Client: How does a nanobody grip a helical surface that mixes charged side chains with small nonpolar patches and exposed loop backbone? My target is a predicted MBF1-like transcription factor from Alphaproteobacteria.

Target sequence: MSEILRKTIGNRVKAFRKAKRPKMSQERLAELCDVGTRTISNIECGVGVSLEVLEKIVTVLGCTYGDLMDTDAHLRTEQSALKNEAMTILSSMSKPELERAVRVLAALG

Starting nanobody: EVQLVESGGGVVQPGGSLRLSCVASRITVSNHAMAWYRQTPGNQRDWLATIWRNGGTSYADSVKGRFTVSRDNAKNTVYLQMNSLRPEDTALYYCRDGLFEYWGQGTLVTVSS

A model of the two together, with the target as the first chain:
Amino acid sequence: MSEILRKTIGNRVKAFRKAKRPKMSQERLAELCDVGTRTISNIECGVGVSLEVLEKIVTVLGCTYGDLMDTDAHLRTEQSALKNEAMTILSSMSKPELERAVRVLAALG
Amino acid sequence: EVQLVESGGGVVQPGGSLRLSCVASRITVSNHAMAWYRQTPGNQRDWLATIWRNGGTSYADSVKGRFTVSRDNAKNTVYLQMNSLRPEDTALYYCRDGLFEYWGQGTLVTVSS
């Protein structure tokens, strides 16, 4: 697994975890995945993740494997980071929810 | 095309029970970690329960002891047995694994007197 992919997965896990409401701690995600908190911390720092643990993470966070492997998300400025966090929130939505969210966002502009 | 269809929702009184079903096509449910989620208006979807490929189960604290996830491999179906239902369990319920790009329509559970 390449260094870029490991860091992408780590950054995406962190983004999806932080997007949970209430905001999910590393300790809480680790508990739900039945792993140590250090395992989650290492994953988010780009050390790497087993496919078994990755399956647990996508399940608990309610995202997809594609959500976590989106390599474009690691290319960011501060504004790009906010946009990526917004996209993370949107990717958890159904089609009707997305349609509604797009209308709300359009009304803000 | 892979589809997951949730059903079994309805209106029940507090303390009641419902059994939700998730029928899969094009995938074998025993080869996937299959999970249940719920969502109330204006809120994110919350993970509730998972049946893992090896048959083990995991539950969110809010439903542990009241909800049971299971599967019937012959019918390619995952179930969520919901007992001791409370008004806060009122939500739209979904079944999914991480291979699905979009959420389905879900099945509505309403718990009210």
């Amino acid at each position: 697994m390449s260094e870029i992919l490991r860091k992408t997965i780590g950054n995406r896990v962190k983004a999806f975890r932080k997007a949970k409401r209430p905001k999910m701690s590393q300790e809480r995600l680790a508990e739900l995945c039945d792993v140590g908190t250090r395992t989650i911390s290492n994953i988010e720092c780009g050390v790497g993740v087993s496919l078994e643990v990755l399956e647990k993470i996508v399940t608990v966070l309610g995202c997809t494997y594609g959500d976590l492997m989106d390599t474009d998300a690691h290319l960011r400025t501060e504004q790009s980071a906010l946009k990526n966090e917004a996209m993370t929130i949107l990717s958890s939505m159904s089609k009707p929810e997305l349609e509604r969210a797009v209308r709300v966002l359009a009304a803000l502009g | 095309e892979v589809q997951l269809v949730e059903s079994g929702g309805g209106v029940v009184q507090p303390g009641g029970s419902l059994r939700l079903s998730c029928v899969a096509s094009r995938i074998t449910v025993s080869n996937h970690a299959m999970a249940w989620y719920r969502q109330t208006p204006g809120n994110q979807r919350d993970w509730l329960a998972t049946i893992w490929r090896n048959g083990g189960t995991s539950y969110a604290d809010s439903v542990k002891g009241r909800f049971t996830v299971s599967r019937d491999n012959a019918k390619n179906t995952v179930y969520l047995q919901m007992n001791s239902l409370r008004p806060e369990d009122t939500a739209l319920y979904y079944c999914r694994d991480g291979l699905f790009e979009y959420w389905g329509q879900g099945t509505l559970v309403t718990v009210s007197s």

Consultant: It has to cover the nonpolar parts without stranding polar groups. Structures and outcomes here all come from computation, not experiment. Numbering runs sequentially along each chain, not by an antibody scheme, and the parent is the best design so far.

Client: What about Ala33 to Gly, Gly98 to Asp and Phe100 to Ile in the nanobody?

Consultant: The modelled interaction gets much weaker. Ala33 in CDR1 rests against target Glu55, while the other two, in CDR3, skim the region around target Thr64. The variant has no reliable placement, and blame cannot be divided.

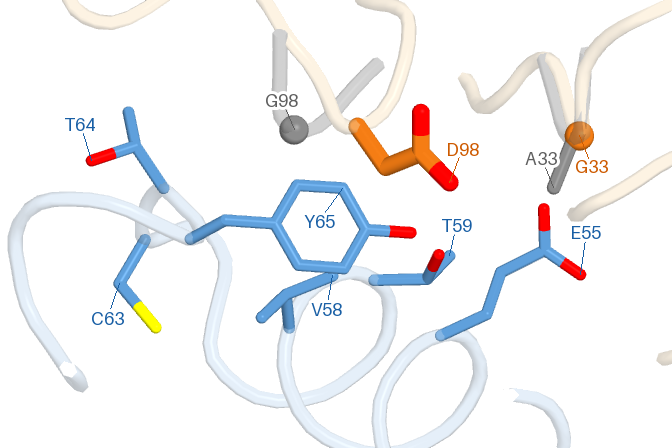
Gly98 to Asp and Ala33 to Gly on the parent's pose, with old side chains gray, new ones orange and target residues, including Glu55 and Tyr65, blue. Here and below, any dashes link polar atoms that lie close in one sampled model; the text counts only contacts that most of the models share.

Client: Trp52 to Tyr?

Consultant: That is expected to reduce affinity sharply. This CDR2 tryptophan lies against target Lys56 and Thr59. With tyrosine the pose becomes uncertain; perhaps the smaller ring covers too little in this parent.

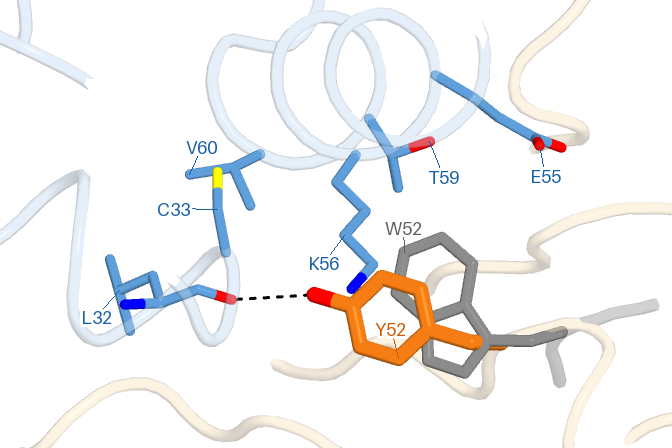
Trp52 to Tyr near target Lys56 and Thr59.

Client: Phe100 to Leu?

Consultant: The prediction hardly moves. Either side chain only grazes target Thr64, so the ring seems dispensable.

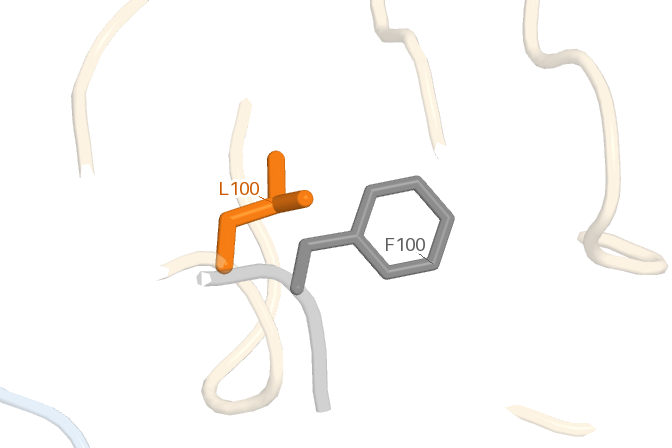
Phe100 to Leu, with no target residue near enough to show.

Client: Arg53 to Lys, Leu99 to Phe and Glu101 to Trp?

Consultant: Together they are expected to hurt. In the parent, Arg53 forms a salt bridge with target Glu55, Leu99 leans on target Tyr65, and Glu101 brushes target Thr64. No dependable pose remains to reveal which change matters.

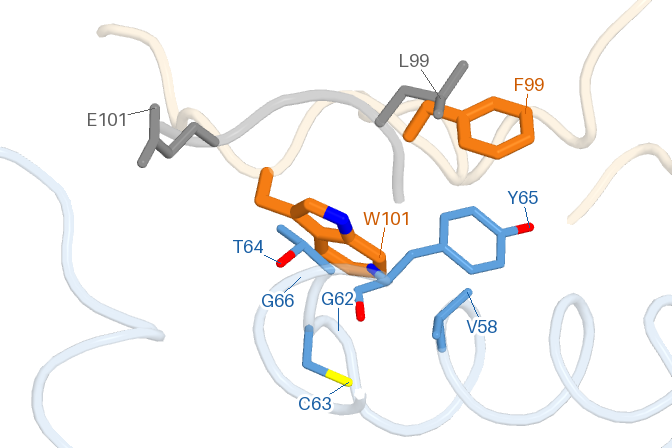
Glu101 to Trp and Leu99 to Phe on the parent's pose, near target Thr64 and Tyr65.

Client: Gly98 to Tyr?

Consultant: Predicted affinity falls steeply. Gly98 sits close to target Val58 and Cys63 through Tyr65. The variant finds no convincing placement, suggesting little room for a ring.

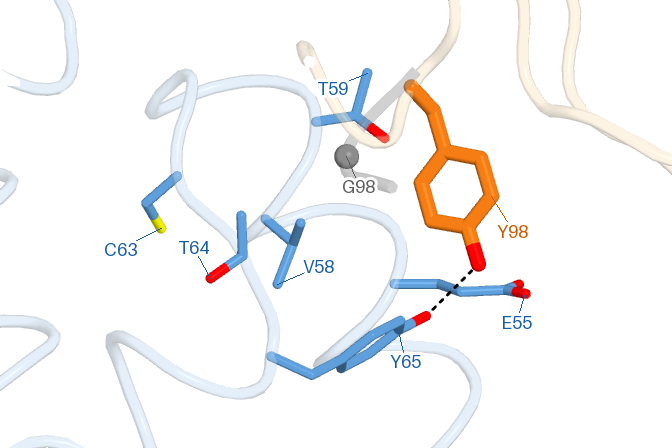
Gly98 to Tyr near target Val58, Cys63 and Tyr65.

Client: Arg96 to Gln?

Consultant: This is expected to hurt badly. From CDR3, Arg96 hydrogen-bonds to the backbone of target Gly62 and Cys63. Shorter, neutral glutamine probably cannot replace it, and the pose is left unresolved.

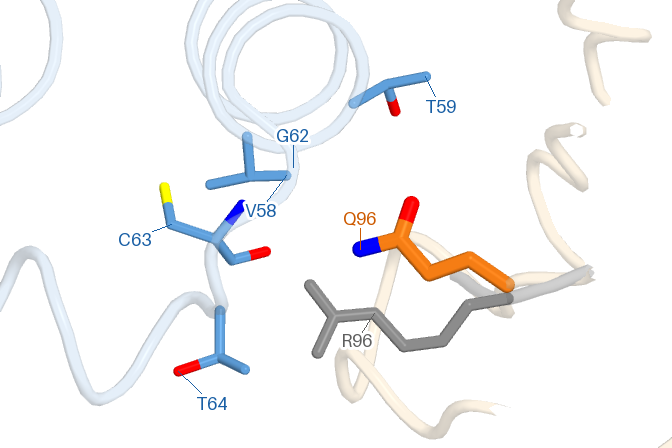
Arg96 to Gln on the parent's pose, near target Gly62 and Cys63.

Client: Ala33 to Lys?

Consultant: The modelled interaction becomes far weaker. Lysine could in principle pair with target Glu55, but no clear complex emerges. Alanine's snug position may not accommodate a long side chain.

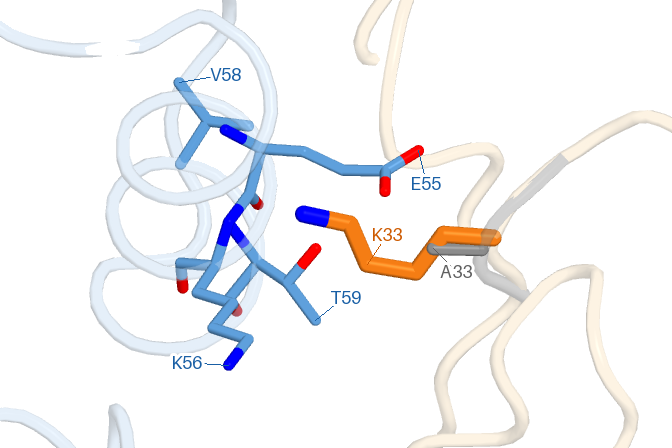
Ala33 to Lys on the parent's pose, near target Glu55 and Lys56.

Client: Trp52 to Tyr, Arg53 to Glu and Phe100 to Tyr?

Consultant: A large loss of affinity is predicted, with no trustworthy pose. Glu53 would replace attraction to target Glu55 with repulsion, but Tyr52 alone is already costly in this parent, so the charge reversal cannot be singled out.

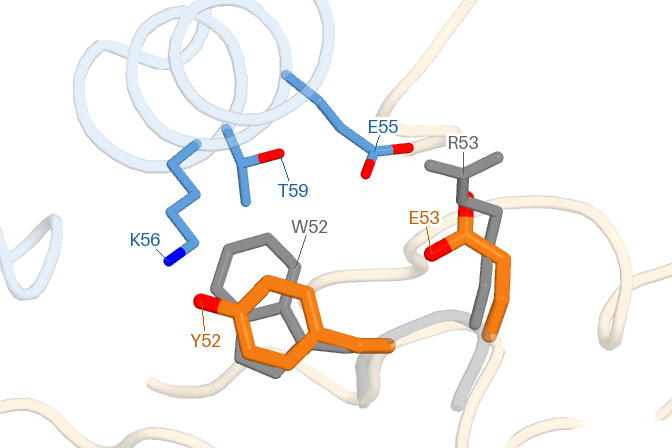
Trp52 to Tyr and Arg53 to Glu on the parent's pose, near target Glu55 and Lys56.

Client: Trp52 to Glu?

Consultant: It is expected to reduce affinity greatly, and the placement becomes doubtful. Any attraction to target Lys56 apparently fails to repay the loss of a broad ring against that residue and target Thr59.

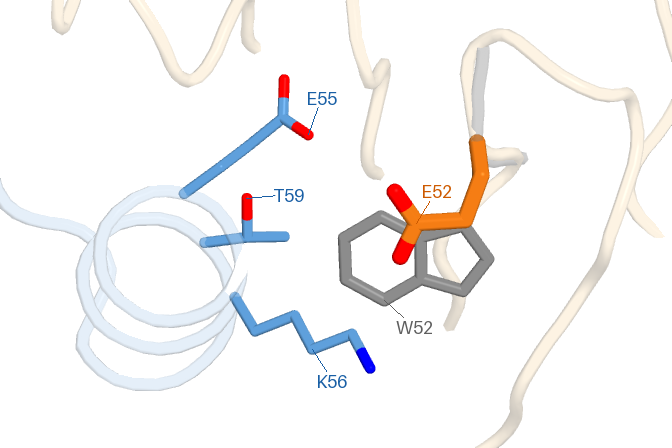
Trp52 to Glu on the parent's pose, near target Lys56 and Thr59.

Client: Trp52 to Tyr, Ser58 to Phe and Glu101 to Gln?

Consultant: The modelled interaction gets stronger, and this becomes the parent. Tyr52 now lies against target Leu32, Cys33 and Lys56, hydrogen-bonding to Leu32's backbone. In CDR2, Phe58 covers target Glu31, Leu32 and Asp34, where serine made no steady contact. Gln101 nestles against target Thr64 and Tyr65 and bonds to the backbone of Cys63 and Tyr65, helped perhaps by an amide that can both donate and accept hydrogen bonds.

Elsewhere, the nanobody's Ala33 and Tyr59 gain backbone bonds to target Glu55 and Arg28, respectively, and Arg96 reaches target Val58's backbone. Losses include Arg53's bridge to target Glu55 and Trp47's contact with target Thr59. Since Tyr52 hurts alone, its value seems to depend on its companions, but no single substitution earns the credit.

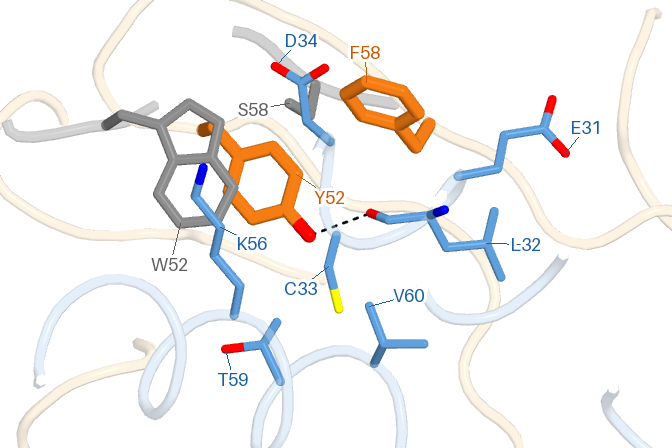
Trp52 to Tyr and Ser58 to Phe near target Glu31, Leu32, Asp34 and Lys56.

Client: Ala35 to Tyr, Gly98 to Asp and Gln101 to Ile?

Consultant: These are expected to hurt severely, leaving no settled pose. Ala35 in CDR1 just reaches target Thr59, and Gly98's backbone bonds to target Tyr65. Crowding there, or losing Gln101's amide, could be responsible.

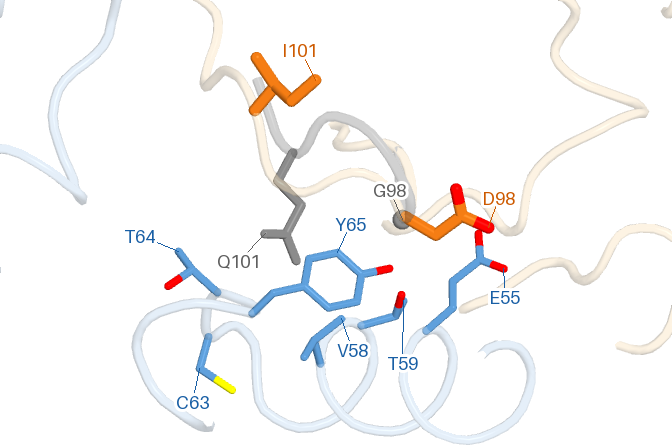
Gln101 to Ile and Gly98 to Asp on the parent's pose, near target Cys63, Thr64 and Tyr65.

Client: Tyr52 to Ser?

Consultant: Predicted binding becomes much weaker, and the pose uncertain. Serine keeps a hydroxyl but presumably can neither reach target Leu32's backbone nor cover target Cys33 and Lys56.

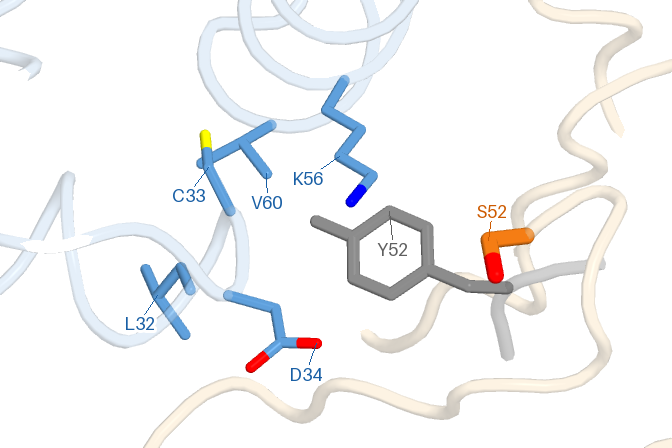
Tyr52 to Ser near target Leu32, Cys33 and Lys56.

Client: Phe58 to Tyr?

Consultant: This is expected to enhance affinity, and it carries forward. The ring still covers target Glu31, Leu32 and Asp34, while the added hydroxyl hydrogen-bonds to Asp34, the likely source of the gain.

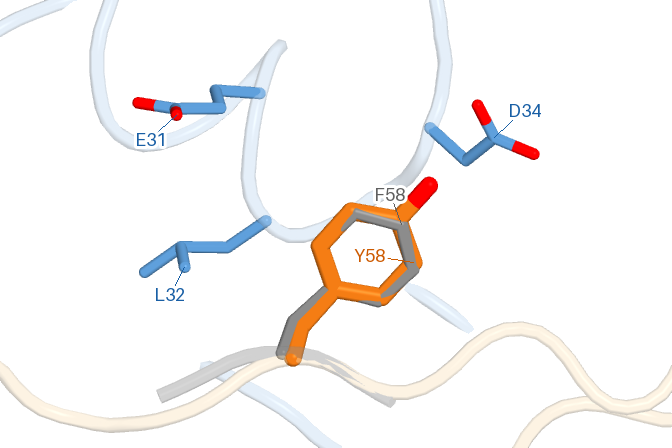
Phe58 to Tyr near target Glu31, Leu32 and Asp34.

Client: Gly98 to Asp by itself?

Consultant: The modelled interaction gets far weaker, with no credible placement. Glycine's backbone bonds to target Tyr65. Since tyrosine also hurts here, this position probably needs glycine's small size or flexibility.

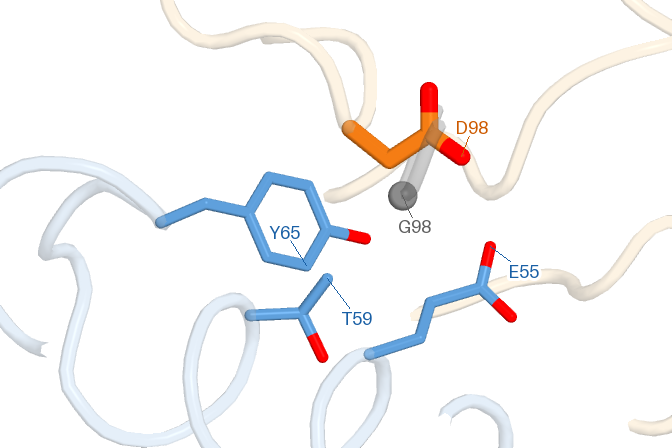
Gly98 to Asp near target Glu55 and Tyr65.

Client: Leu99 to Thr?

Consultant: Expected affinity is essentially unchanged, so the parent stays. Leucine only brushes target Glu55 and Tyr65. Threonine bonds to Glu55 through backbone and side chain, but the nanobody's Ala33 loses its own bond to that residue, so the changes may cancel.

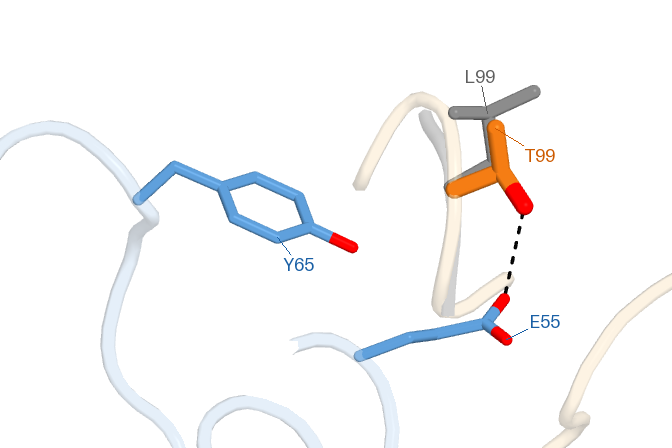
Leu99 to Thr near target Glu55 and Tyr65.

Client: Thr50 to Ser?

Consultant: It is expected to help, and becomes the parent. This CDR2 threonine grazes target Thr59; serine grazes target Val60 too. Meanwhile, Trp47 regains target Thr59 and Tyr52 reaches target Asp34. Removing a methyl group may let those neighbouring rings settle closer.

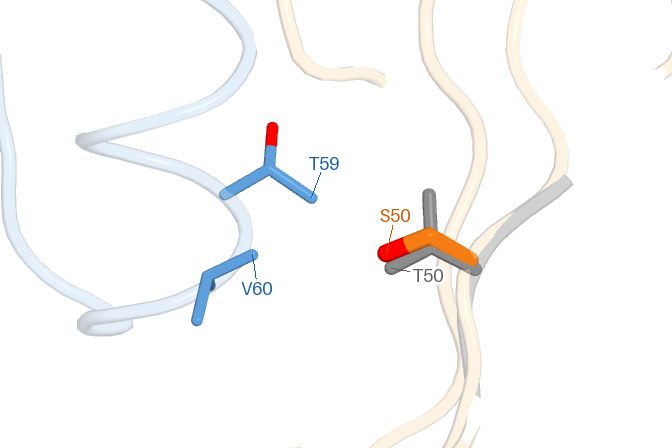
Thr50 to Ser near target Thr59 and Val60.

Client: Arg53 to Tyr, Leu99 to His and Gln101 to Phe?

Consultant: The modelled interaction gets much weaker, and the pose shifts. Tyr53 trades a salt bridge with target Glu52 for packing against Glu52 and Glu55 and a hydrogen bond to Glu55. His99 only skims target Tyr65. Phe101 loses glutamine's backbone bonds and merely grazes target Ser91, while Arg96 releases target Val58. The lost polar contacts plausibly matter, though the substitutions cannot be separated.

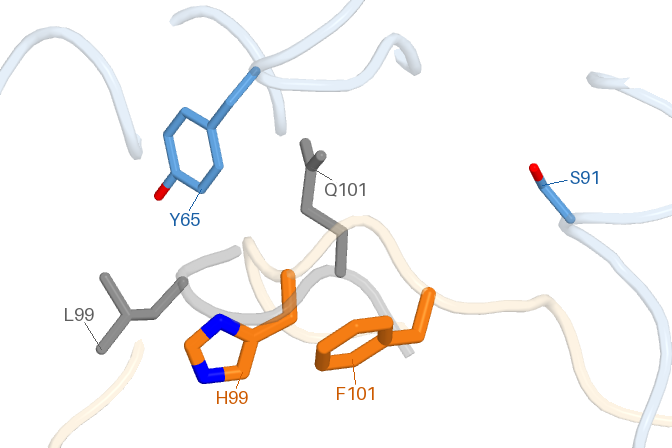
Gln101 to Phe and Leu99 to His, with the parent laid onto the new pose, near target Tyr65 and Ser91.

Client: Which design comes out best?

Consultant: The one carrying Thr50 to Ser, Trp52 to Tyr, Ser58 to Tyr and Glu101 to Gln. Its modelled interaction is far stronger than the starting design's, with a confidently predicted interface.

Final nanobody: EVQLVESGGGVVQPGGSLRLSCVASRITVSNHAMAWYRQTPGNQRDWLASIYRNGGTYYADSVKGRFTVSRDNAKNTVYLQMNSLRPEDTALYYCRDGLFQYWGQGTLVTVSS

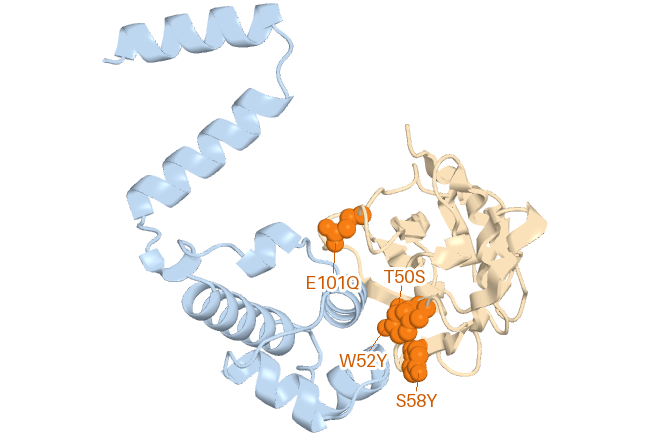
The final complex, target pale blue and nanobody pale orange, with side chains changed from the start as orange spheres.

Client: So what does this target want?

Consultant: The predictions favor tyrosines at nanobody positions 52 and 58, covering target Glu31 through Asp34 and adding hydrogen bonds, with Tyr52 helpful only in combination. They favor Arg96 and Gln101 as polar partners for the target backbone at Val58, Cys63 and Tyr65, and small residues at nanobody positions 33, 50 and 98: alanine, serine and glycine.

Around these, framework Trp47 covers target Leu32, Thr59 and Val60, and Tyr37 bonds to target Thr59's backbone. Arg53 and Asp61 form salt bridges with target Glu52 and Arg28, respectively. Nanobody positions 99 and 100 tolerate some change. The predictions argue against lysine at 33, any tested side chain at 98, shortening Arg96, or removing the ring at 52.